# Tuning a minibinder against a Devosia PRC-barrel protein

The surface this binder covers, on a PRC-barrel domain-containing protein from Devosia, is a mix of strands and loops. A strand edge offers backbone hydrogen bonds, isoleucines form a greasy patch beside it, and a proline, a tyrosine and several acidic residues lie around them. The binder, 80 residues long, meets this surface mainly with its first strand, the loop that follows and its third helix.

Target sequence: MRKILVVAFVFCFWNGVVSAQEYDAPAIILTDANASIAVLGLTVEQTVGKEVFDADGVVLGTVMRVIGDDQDTPTGLVLSTGRGTTIVELADTELINNRIVLSTPAD

Starting binder sequence: PRRRSYIFDLEDPEFRRWQDDAVARARRDGLSDAELERRADAFFDRLFAEERGDPAVGSPAYRADHVEALLRVVRKRLAQ

Structure prediction before any mutation:
């Protein structure tokens, strides 16, 4: 006799517009200080501690950690903000005048 | 509330011990992909023991994503 756990309809479908509650994938913390972050043209060491600015020039937060799929593949920055912690995607950032700038507003 | 995806600290003592054991066993004995997956699956259960009631953590997709991340860590070390 086979037990079938039917959870597919379970309750998760009230979340259709709550995109801010999803994380794209689990990640690891990059610990190699000399690892390169190609999007920014900086090493991990040079990136941690920098402020990140939005498109309007307002400080979003300070980089606490660089994260990625593995030590060679950085994908994001963990920021310390006035409200706690948030994550920005590296693909949405660029280095402008030695500042990390978010090209699009965070969702 | 916010998402609950895990950000893995490779230097966490428990995670480090798991990594080291999996790598050592794979090098010594030649673990199959299925055996590595079983090890990662078991470690996921330990990591998220306190979050069992969270519907996101209980979903197959969430588990699959985190198990894959654990396997990626071990496989990266085996390739070194």
């Amino acid at each position: 006799m086979r037990k079938i756990l039917v959870v597919a309809f379970v309750f998760c479908f009230w979340n259709g517009v709550v995109s801010a509650q999803e994380y794209d994938a689990p990640a690891i913390i990059l610990t190699d200080a000399n690892a390169s972050i190609a999007v920014l043209g900086l090493t991990v060491e040079q990136t941690v501690g920098k402020e990140v600015f939005d498109a309007d020039g307002v400080v979003l937060g300070t980089v606490m950690r660089v994260i990625g799929d593995d030590q060679d593949t950085p994908t994001g920055l963990v920021l310390s903000t006035g409200r706690g912690t948030t994550i920005v995607e590296l693909a949405d950032t660029e280095l402008i005048n030695n500042r990390i700038v978010l090209s699009t507003p965070a969702d | 509330p916010r998402r609950r995806s895990y950000i893995f600290d490779l230097e966490d003592p428990e995670f480090r011990r798991w990594q080291d054991d999996a790598v050592a066993r794979a090098r010594r004995d030649g673990l199959s992909d299925a055996e590595l997956e079983r090890r990662a699956d078991a470690f996921f259960d330990r990591l998220f023991a306190e979050e069992r009631g969270d519907p996101a953590v209980g979903s197959p997709a969430y588990r699959a994503d985190h198990v894959e991340a654990l396997l990626r860590v071990v496989r990266k070390r085996l390739a070194q």

Nothing here was measured in a lab: both the structures and the effects on binding are computed predictions. Each mutant is compared with the baseline, meaning the best design so far. Target residues are marked as such, and all others belong to the binder.

## A69M

What happens when a small alanine on helix 3 becomes methionine? A69M is predicted to improve binding. Alanine touches only target P26, while methionine keeps that contact and extends to target A27, I28 and D69. A long, flexible, nonpolar side chain probably fills space that alanine leaves open. Elsewhere, S5 gains a hydrogen bond to the backbone of target D24. This mutant becomes the baseline.

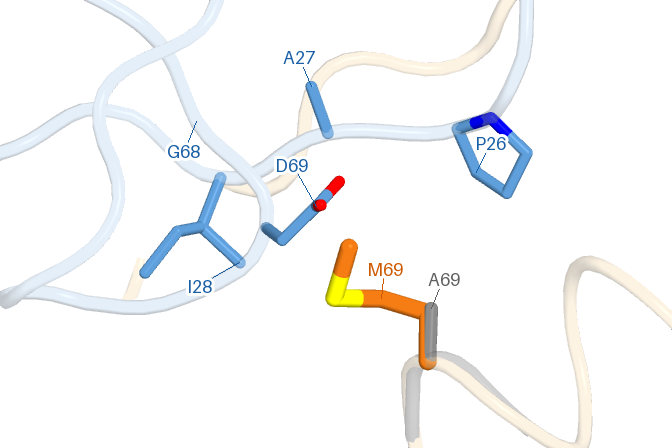
A69M near target P26, A27, I28 and D69, with the old side chain in gray, the new one in orange and target residues in blue. Throughout, dashed lines are the polar contacts of just the one model drawn; the description keeps to bonds found in a majority of the models.

## R3S

Does it matter whether position 3, on the strand, is arginine or serine? R3S leaves predicted binding about the same. Arginine rests against target E22 and Y23, whereas serine hydrogen bonds to the backbone of target E22. I7 also picks up target I87, but S5 loses its new hydrogen bond and M69 lets go of target D69. The gains and losses may cancel, and arginine stays.

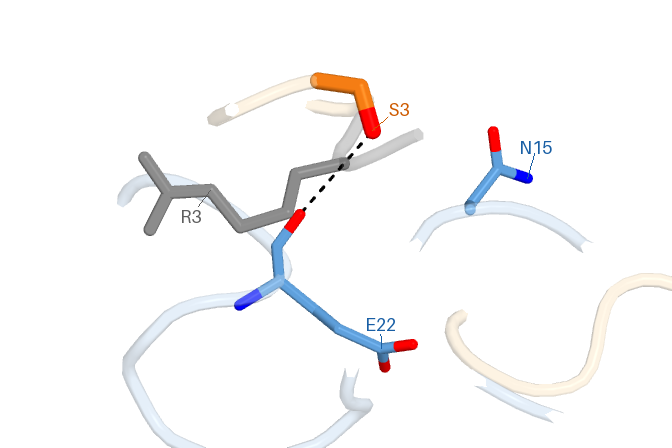
R3S beside target N15 and E22.

## P1L + D12L

How do leucines fare at the strand's tip and in the loop after it? P1L + D12L is predicted to weaken binding greatly. In the baseline, P1 has no steady partner and D12 lies against target M1. The mutant cannot be placed on the target with confidence, so its contacts offer no explanation, and neither mutation can be singled out.

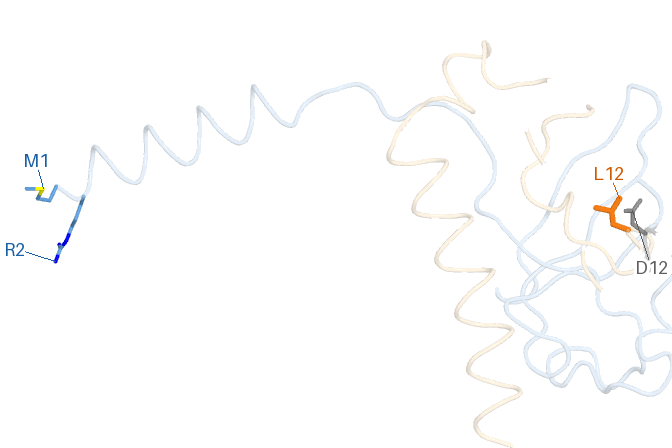
D12L with target M1 and R2.

## H66Y

What about exchanging one ring for another on helix 3? The calculation strongly disfavors H66Y. Histidine sits against target P26, and with tyrosine there is no reliable model of the complex. Aromatic rings often pair well with proline, but this spot may lack room for the larger ring and its hydroxyl.

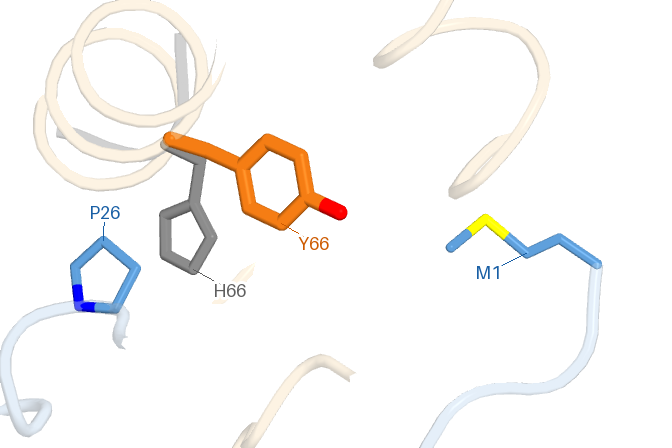
H66Y with target M1 and P26.

## R72S + K76L

What follows from removing two positive charges on helix 3? R72S + K76L is predicted to impair binding severely. R72 hydrogen bonds to the backbone of target D69, and K76 forms a salt bridge with target D72. The mutant has no convincing bound arrangement. Short serine and nonpolar leucine plausibly suit this acidic stretch poorly, though their separate effects are unknown.

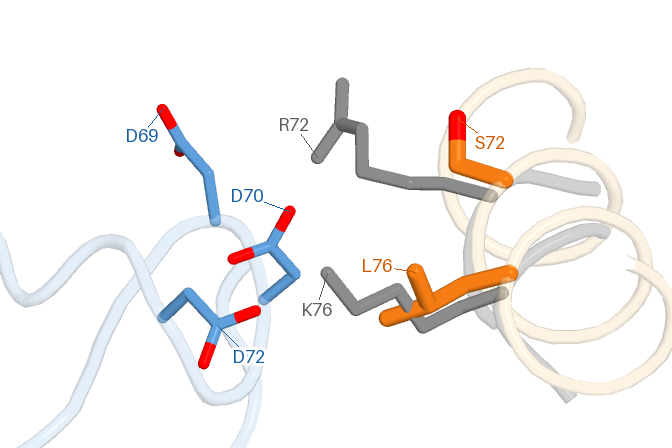
R72S + K76L near target D69, D70 and D72.

## I7M + Y62I

Can other hydrophobic shapes serve on the strand and helix 3? I7M + Y62I is heavily disfavored by the calculation. I7 nestles among target V6, I29 and I67, while Y62 touches target Y23 and hydrogen bonds to it through its own backbone. The mutant's placement is uncertain. The cause could be the loss of a branched, strand-favoring residue, of an aromatic ring, or of both.

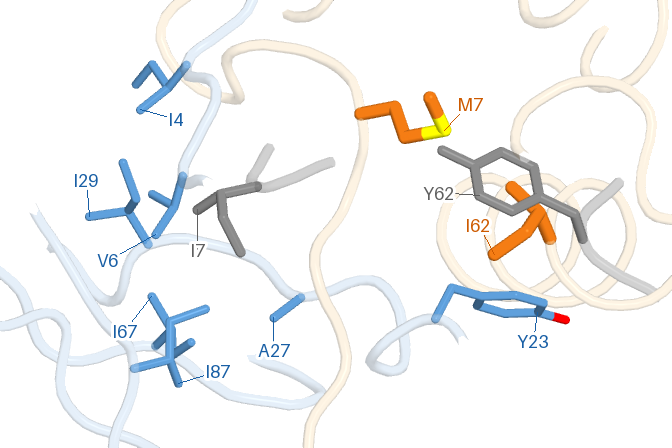
I7M + Y62I among target V6, Y23, I29 and I67.

## D12V + K76M

What if a loop aspartate and a helix 3 lysine both turn nonpolar? D12V + K76M is predicted to weaken binding sharply, and no trustworthy complex emerges. Valine replaces a residue touching target M1, and methionine cannot form lysine's salt bridge with target D72. Both positions have appeared in other disfavored pairs, but neither has been changed alone.

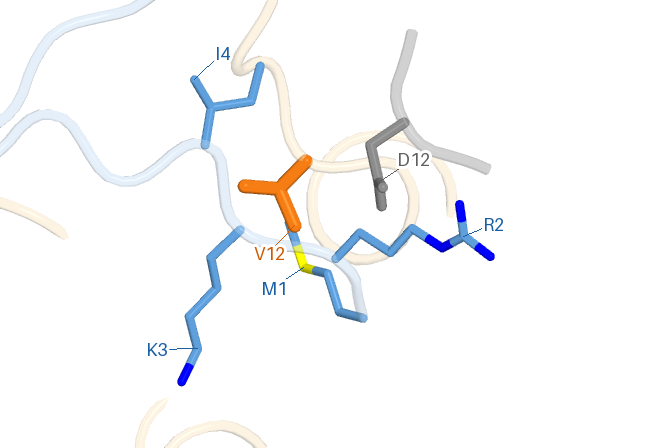
D12V beside target M1, R2, K3 and I4.

## S5E

How does glutamate do in the middle of the strand? S5E is predicted to impair binding greatly. Serine sits against target D24 and hydrogen bonds to its backbone, while the mutant finds no dependable position on the target. A longer, negatively charged side chain may crowd the site and repel that aspartate.

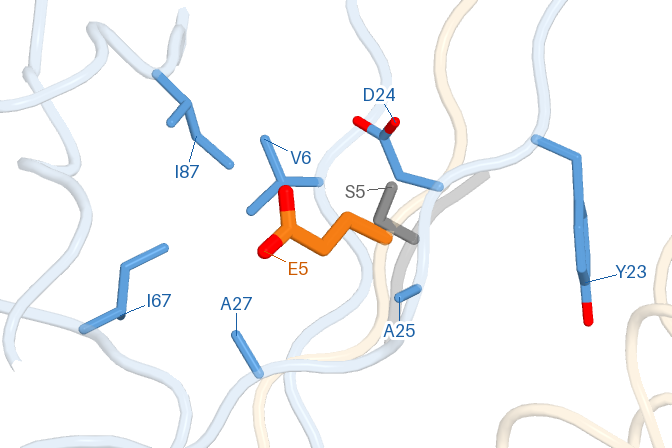
S5E near target V6, Y23, D24 and I87.

## R3S + E14Y

What does serine at position 3 do alongside a tyrosine on helix 1? The calculation disfavors R3S + E14Y by a wide margin and gives no clear binding mode. In the baseline, R3 touches target E22 and Y23, and E14 hydrogen bonds to the backbone of target M1. Since R3S alone makes little difference on this same baseline, suspicion falls on E14Y, by itself or in combination. A bulky ring may be unable to reproduce glutamate's hydrogen bond.

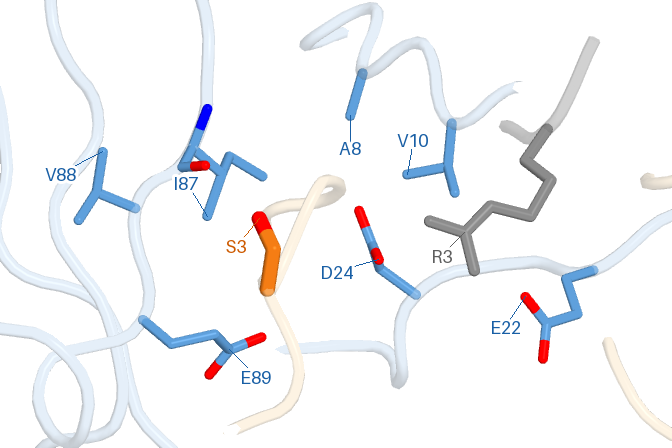
R3S with target A8, V10, E22 and D24.

## L10W

Is tryptophan a match for the loop just past the strand? L10W is predicted to weaken binding drastically. Leucine fits against target I28 and Q71, but the tryptophan mutant cannot be positioned reliably. The large, rigid ring system is probably too much for that space.

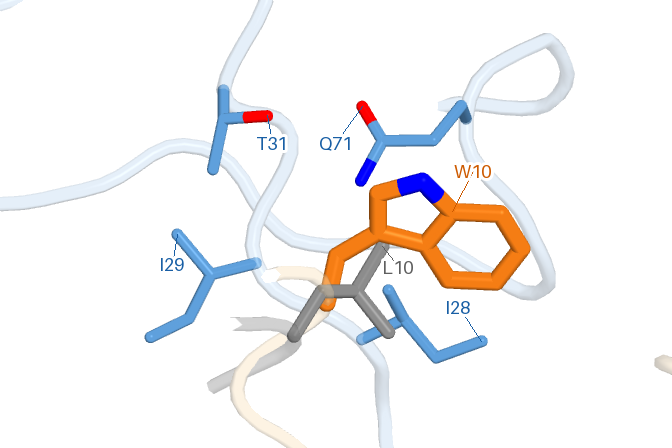
L10W near target I28, I29, T31 and Q71.

## A56L

What comes of enlarging an alanine in the loop before helix 3? A56L is predicted to strengthen binding. Alanine makes no lasting contact with the target, whereas leucine reaches target Y23. Covering part of that aromatic ring with a nonpolar side chain is a likely source of the gain. A56L joins A69M in the baseline.

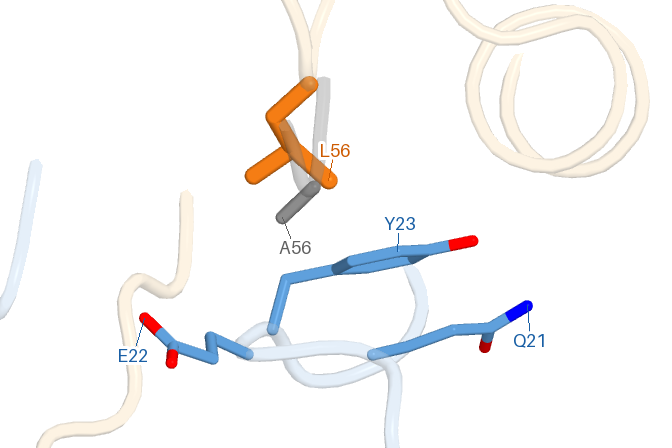
A56L beside target Q21, E22 and Y23.

## R3S with L56 in place

How does the serine mutation behave on the updated baseline? This time R3S is predicted to impair binding. Here arginine lies against target V10 and forms a salt bridge with target D24, while serine manages only a hydrogen bond to that aspartate. The earlier baseline lacks this salt bridge, which may be why the same mutation now carries a cost.

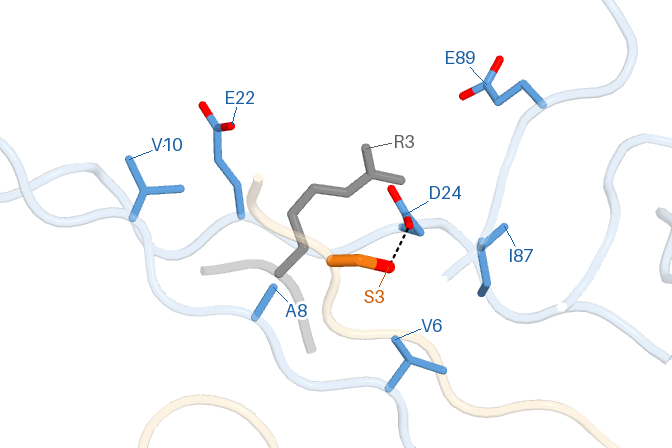
R3S near target A8, V10, E22 and D24.

## S5H

Can histidine stand in for the strand's serine? S5H is disfavored by the calculation. Serine hydrogen bonds to target D24. The histidine mutant gives that up, instead touching target V6 and I87 and pairing its backbone with target V6. The new contacts apparently do not repay the loss, and together with S5E this suggests a site for a small polar residue.

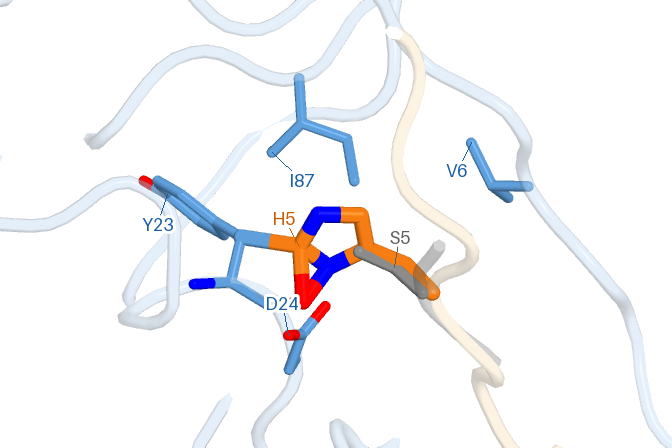
S5H among target V6, Y23, D24 and I87.

## L10D + D65K

What if the loop gains a negative charge while one on helix 3 is reversed? L10D + D65K is predicted to weaken binding greatly. Aspartate only grazes target I28 and Q71, where leucine sits snugly. Lysine keeps D65's contact with target P26 but loses both its packing and its hydrogen bond with target Y23. Either loss could account for the result.

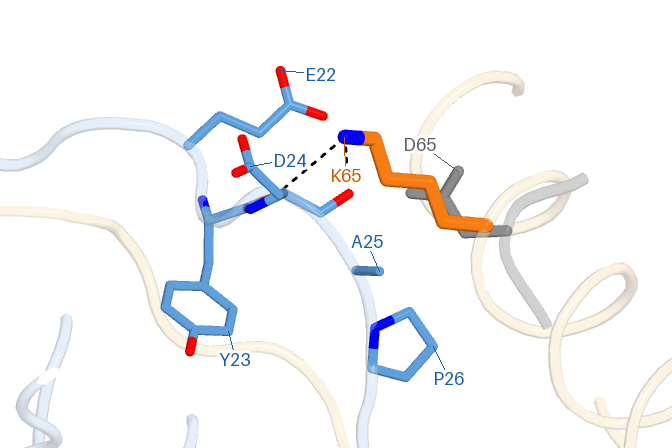
D65K beside target Y23, D24 and P26.

## L10E + Y62F

And glutamate in that loop, paired with phenylalanine on helix 3? L10E + Y62F is predicted to improve binding greatly, and both mutations enter the baseline. Glutamate retains leucine's contacts with target I28 and Q71, perhaps because it reaches one carbon farther than aspartate. Phenylalanine stays against target Y23, and its backbone makes a hydrogen bond to that residue that the preceding baseline lacks.

Elsewhere, R3 gains a hydrogen bond to the backbone of target Q21, and S5 settles against target D24. These modest shifts do not fully explain so large a gain, and the credit cannot be divided between the mutations.

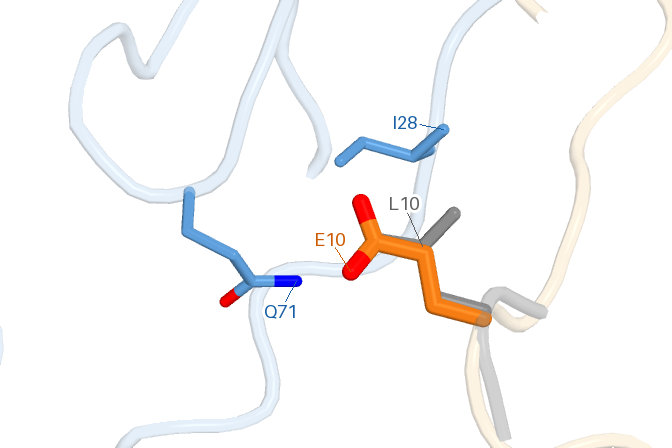
L10E with target I28 and Q71.

## R3P

What does proline do at the strand's third position? The calculation disfavors R3P. Arginine here pairs its backbone with target A8, hydrogen bonds to the backbone of target Q21, and lies against target Y23 and D24, forming a salt bridge with the latter. Proline holds no steady contact.

Backbone pairing also disappears at P1, R4 and S5, although S5, Y6 and I7 find new contacts with target D24, R2 and I4, respectively. Proline has no backbone NH to donate, so it probably disturbs the strand as well as removing the charge.

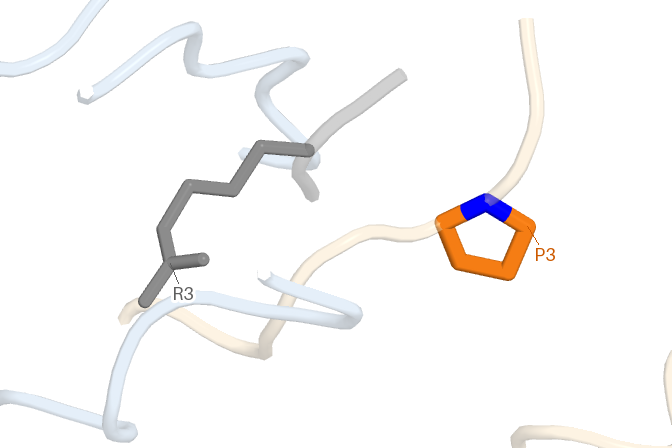
R3P, with no target residue close enough to be drawn.

## P1Q

Does the side chain at the strand's tip matter? P1Q has essentially no effect on predicted binding. Proline and glutamine both hydrogen bond with target V10 backbone to backbone, an interaction that need not depend on the side chain. L56 loses its contact with target E22 at no evident cost, and the baseline keeps proline.

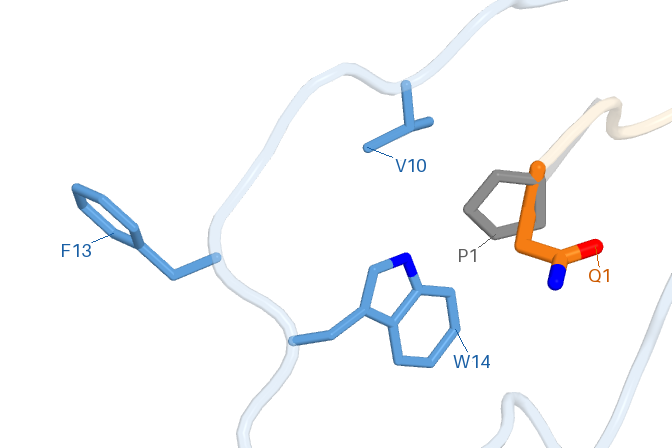
P1Q near target V10, F13 and W14.

## F62S

Can a small polar residue replace the phenylalanine on helix 3? F62S is predicted to impair binding severely. F62 leans on target Y23 and hydrogen bonds to it through the backbone, while the serine mutant yields no credible complex. The ring itself seems important, a reading consistent with the disfavored pair containing Y62I.

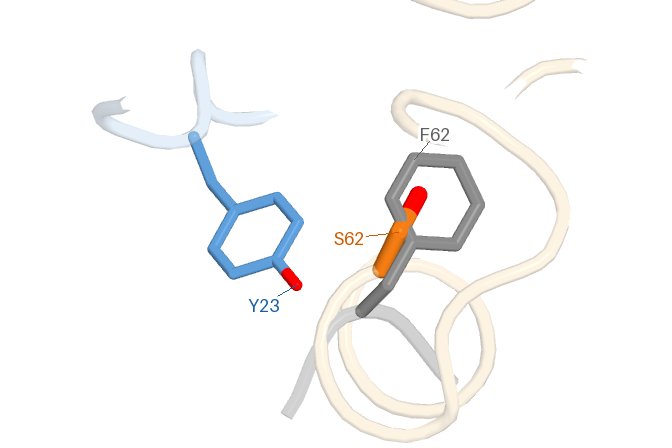
F62S beside target Y23.

## R4H

How does histidine compare with arginine at the strand's fourth position? R4H is predicted to weaken binding. Arginine touches target L5 and pairs its backbone with target E22 and D24. Histidine keeps target L5 and D24 and adds target V7, but loses the bond to target E22. Next door, R3 lets go of target Q21 and Y23, and S5 no longer packs against target D24, suggesting that this stretch loosens. Arginine stays.

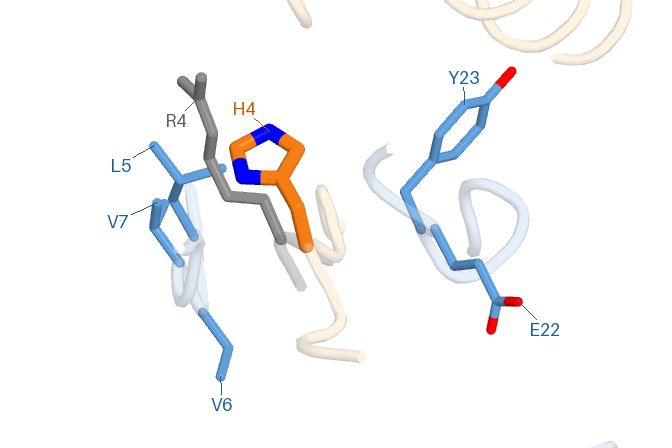
R4H near target L5, V7 and E22.

## The final design: L10E + A56L + Y62F + A69M

The best design of the series carries these four mutations and is predicted to bind far better than the starting one.

Final binder sequence: PRRRSYIFDEEDPEFRRWQDDAVARARRDGLSDAELERRADAFFDRLFAEERGDPLVGSPAFRADHVEMLLRVVRKRLAQ

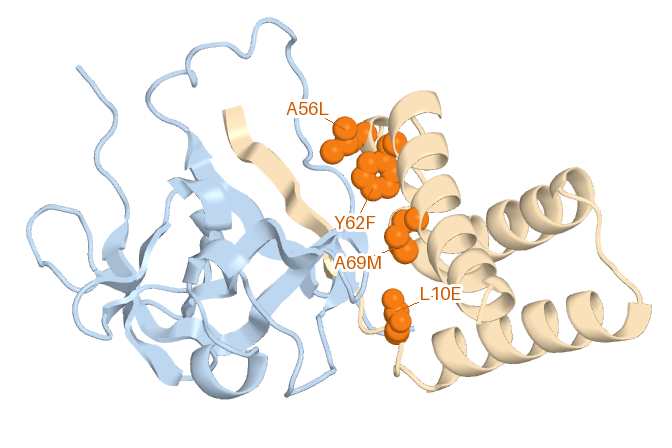
The whole final complex, with the target in pale blue, the binder in pale orange and the side chains that differ from the start as orange spheres.

## What this target wants from a binder

The predictions favor a binder strand that pairs its backbone with the target on both sides: along target I4 to V10 on one, and target E22 to I29 on the other. On that strand they prefer arginine at positions 3 and 4 and a small serine at 5, with R3 and S5 both engaging target D24. I7 covers the nonpolar patch of target I29, I67 and I87, while position 1 accepts either proline or glutamine.

Around target Y23, the calculation favors leucine at 56 and an aromatic ring at 62, and D65 adds a hydrogen bond. Around target P26, it favors methionine at 69 and histidine over tyrosine at 66. Position 10 appears to suit a medium-length side chain that reaches target I28 and Q71. The best model also keeps R72 and K76 facing the target's acidic stretch, and D12 and E14 beside target M1, though the evidence for these comes from paired mutations.

The changes to avoid, by these predictions, are proline at 3, histidine at 4, larger residues at 5, tryptophan at 10, tyrosine at 66 and loss of the ring at 62. Extra nonpolar bulk is favored at 56 and 69, where alanine leaves nearby target surface uncovered.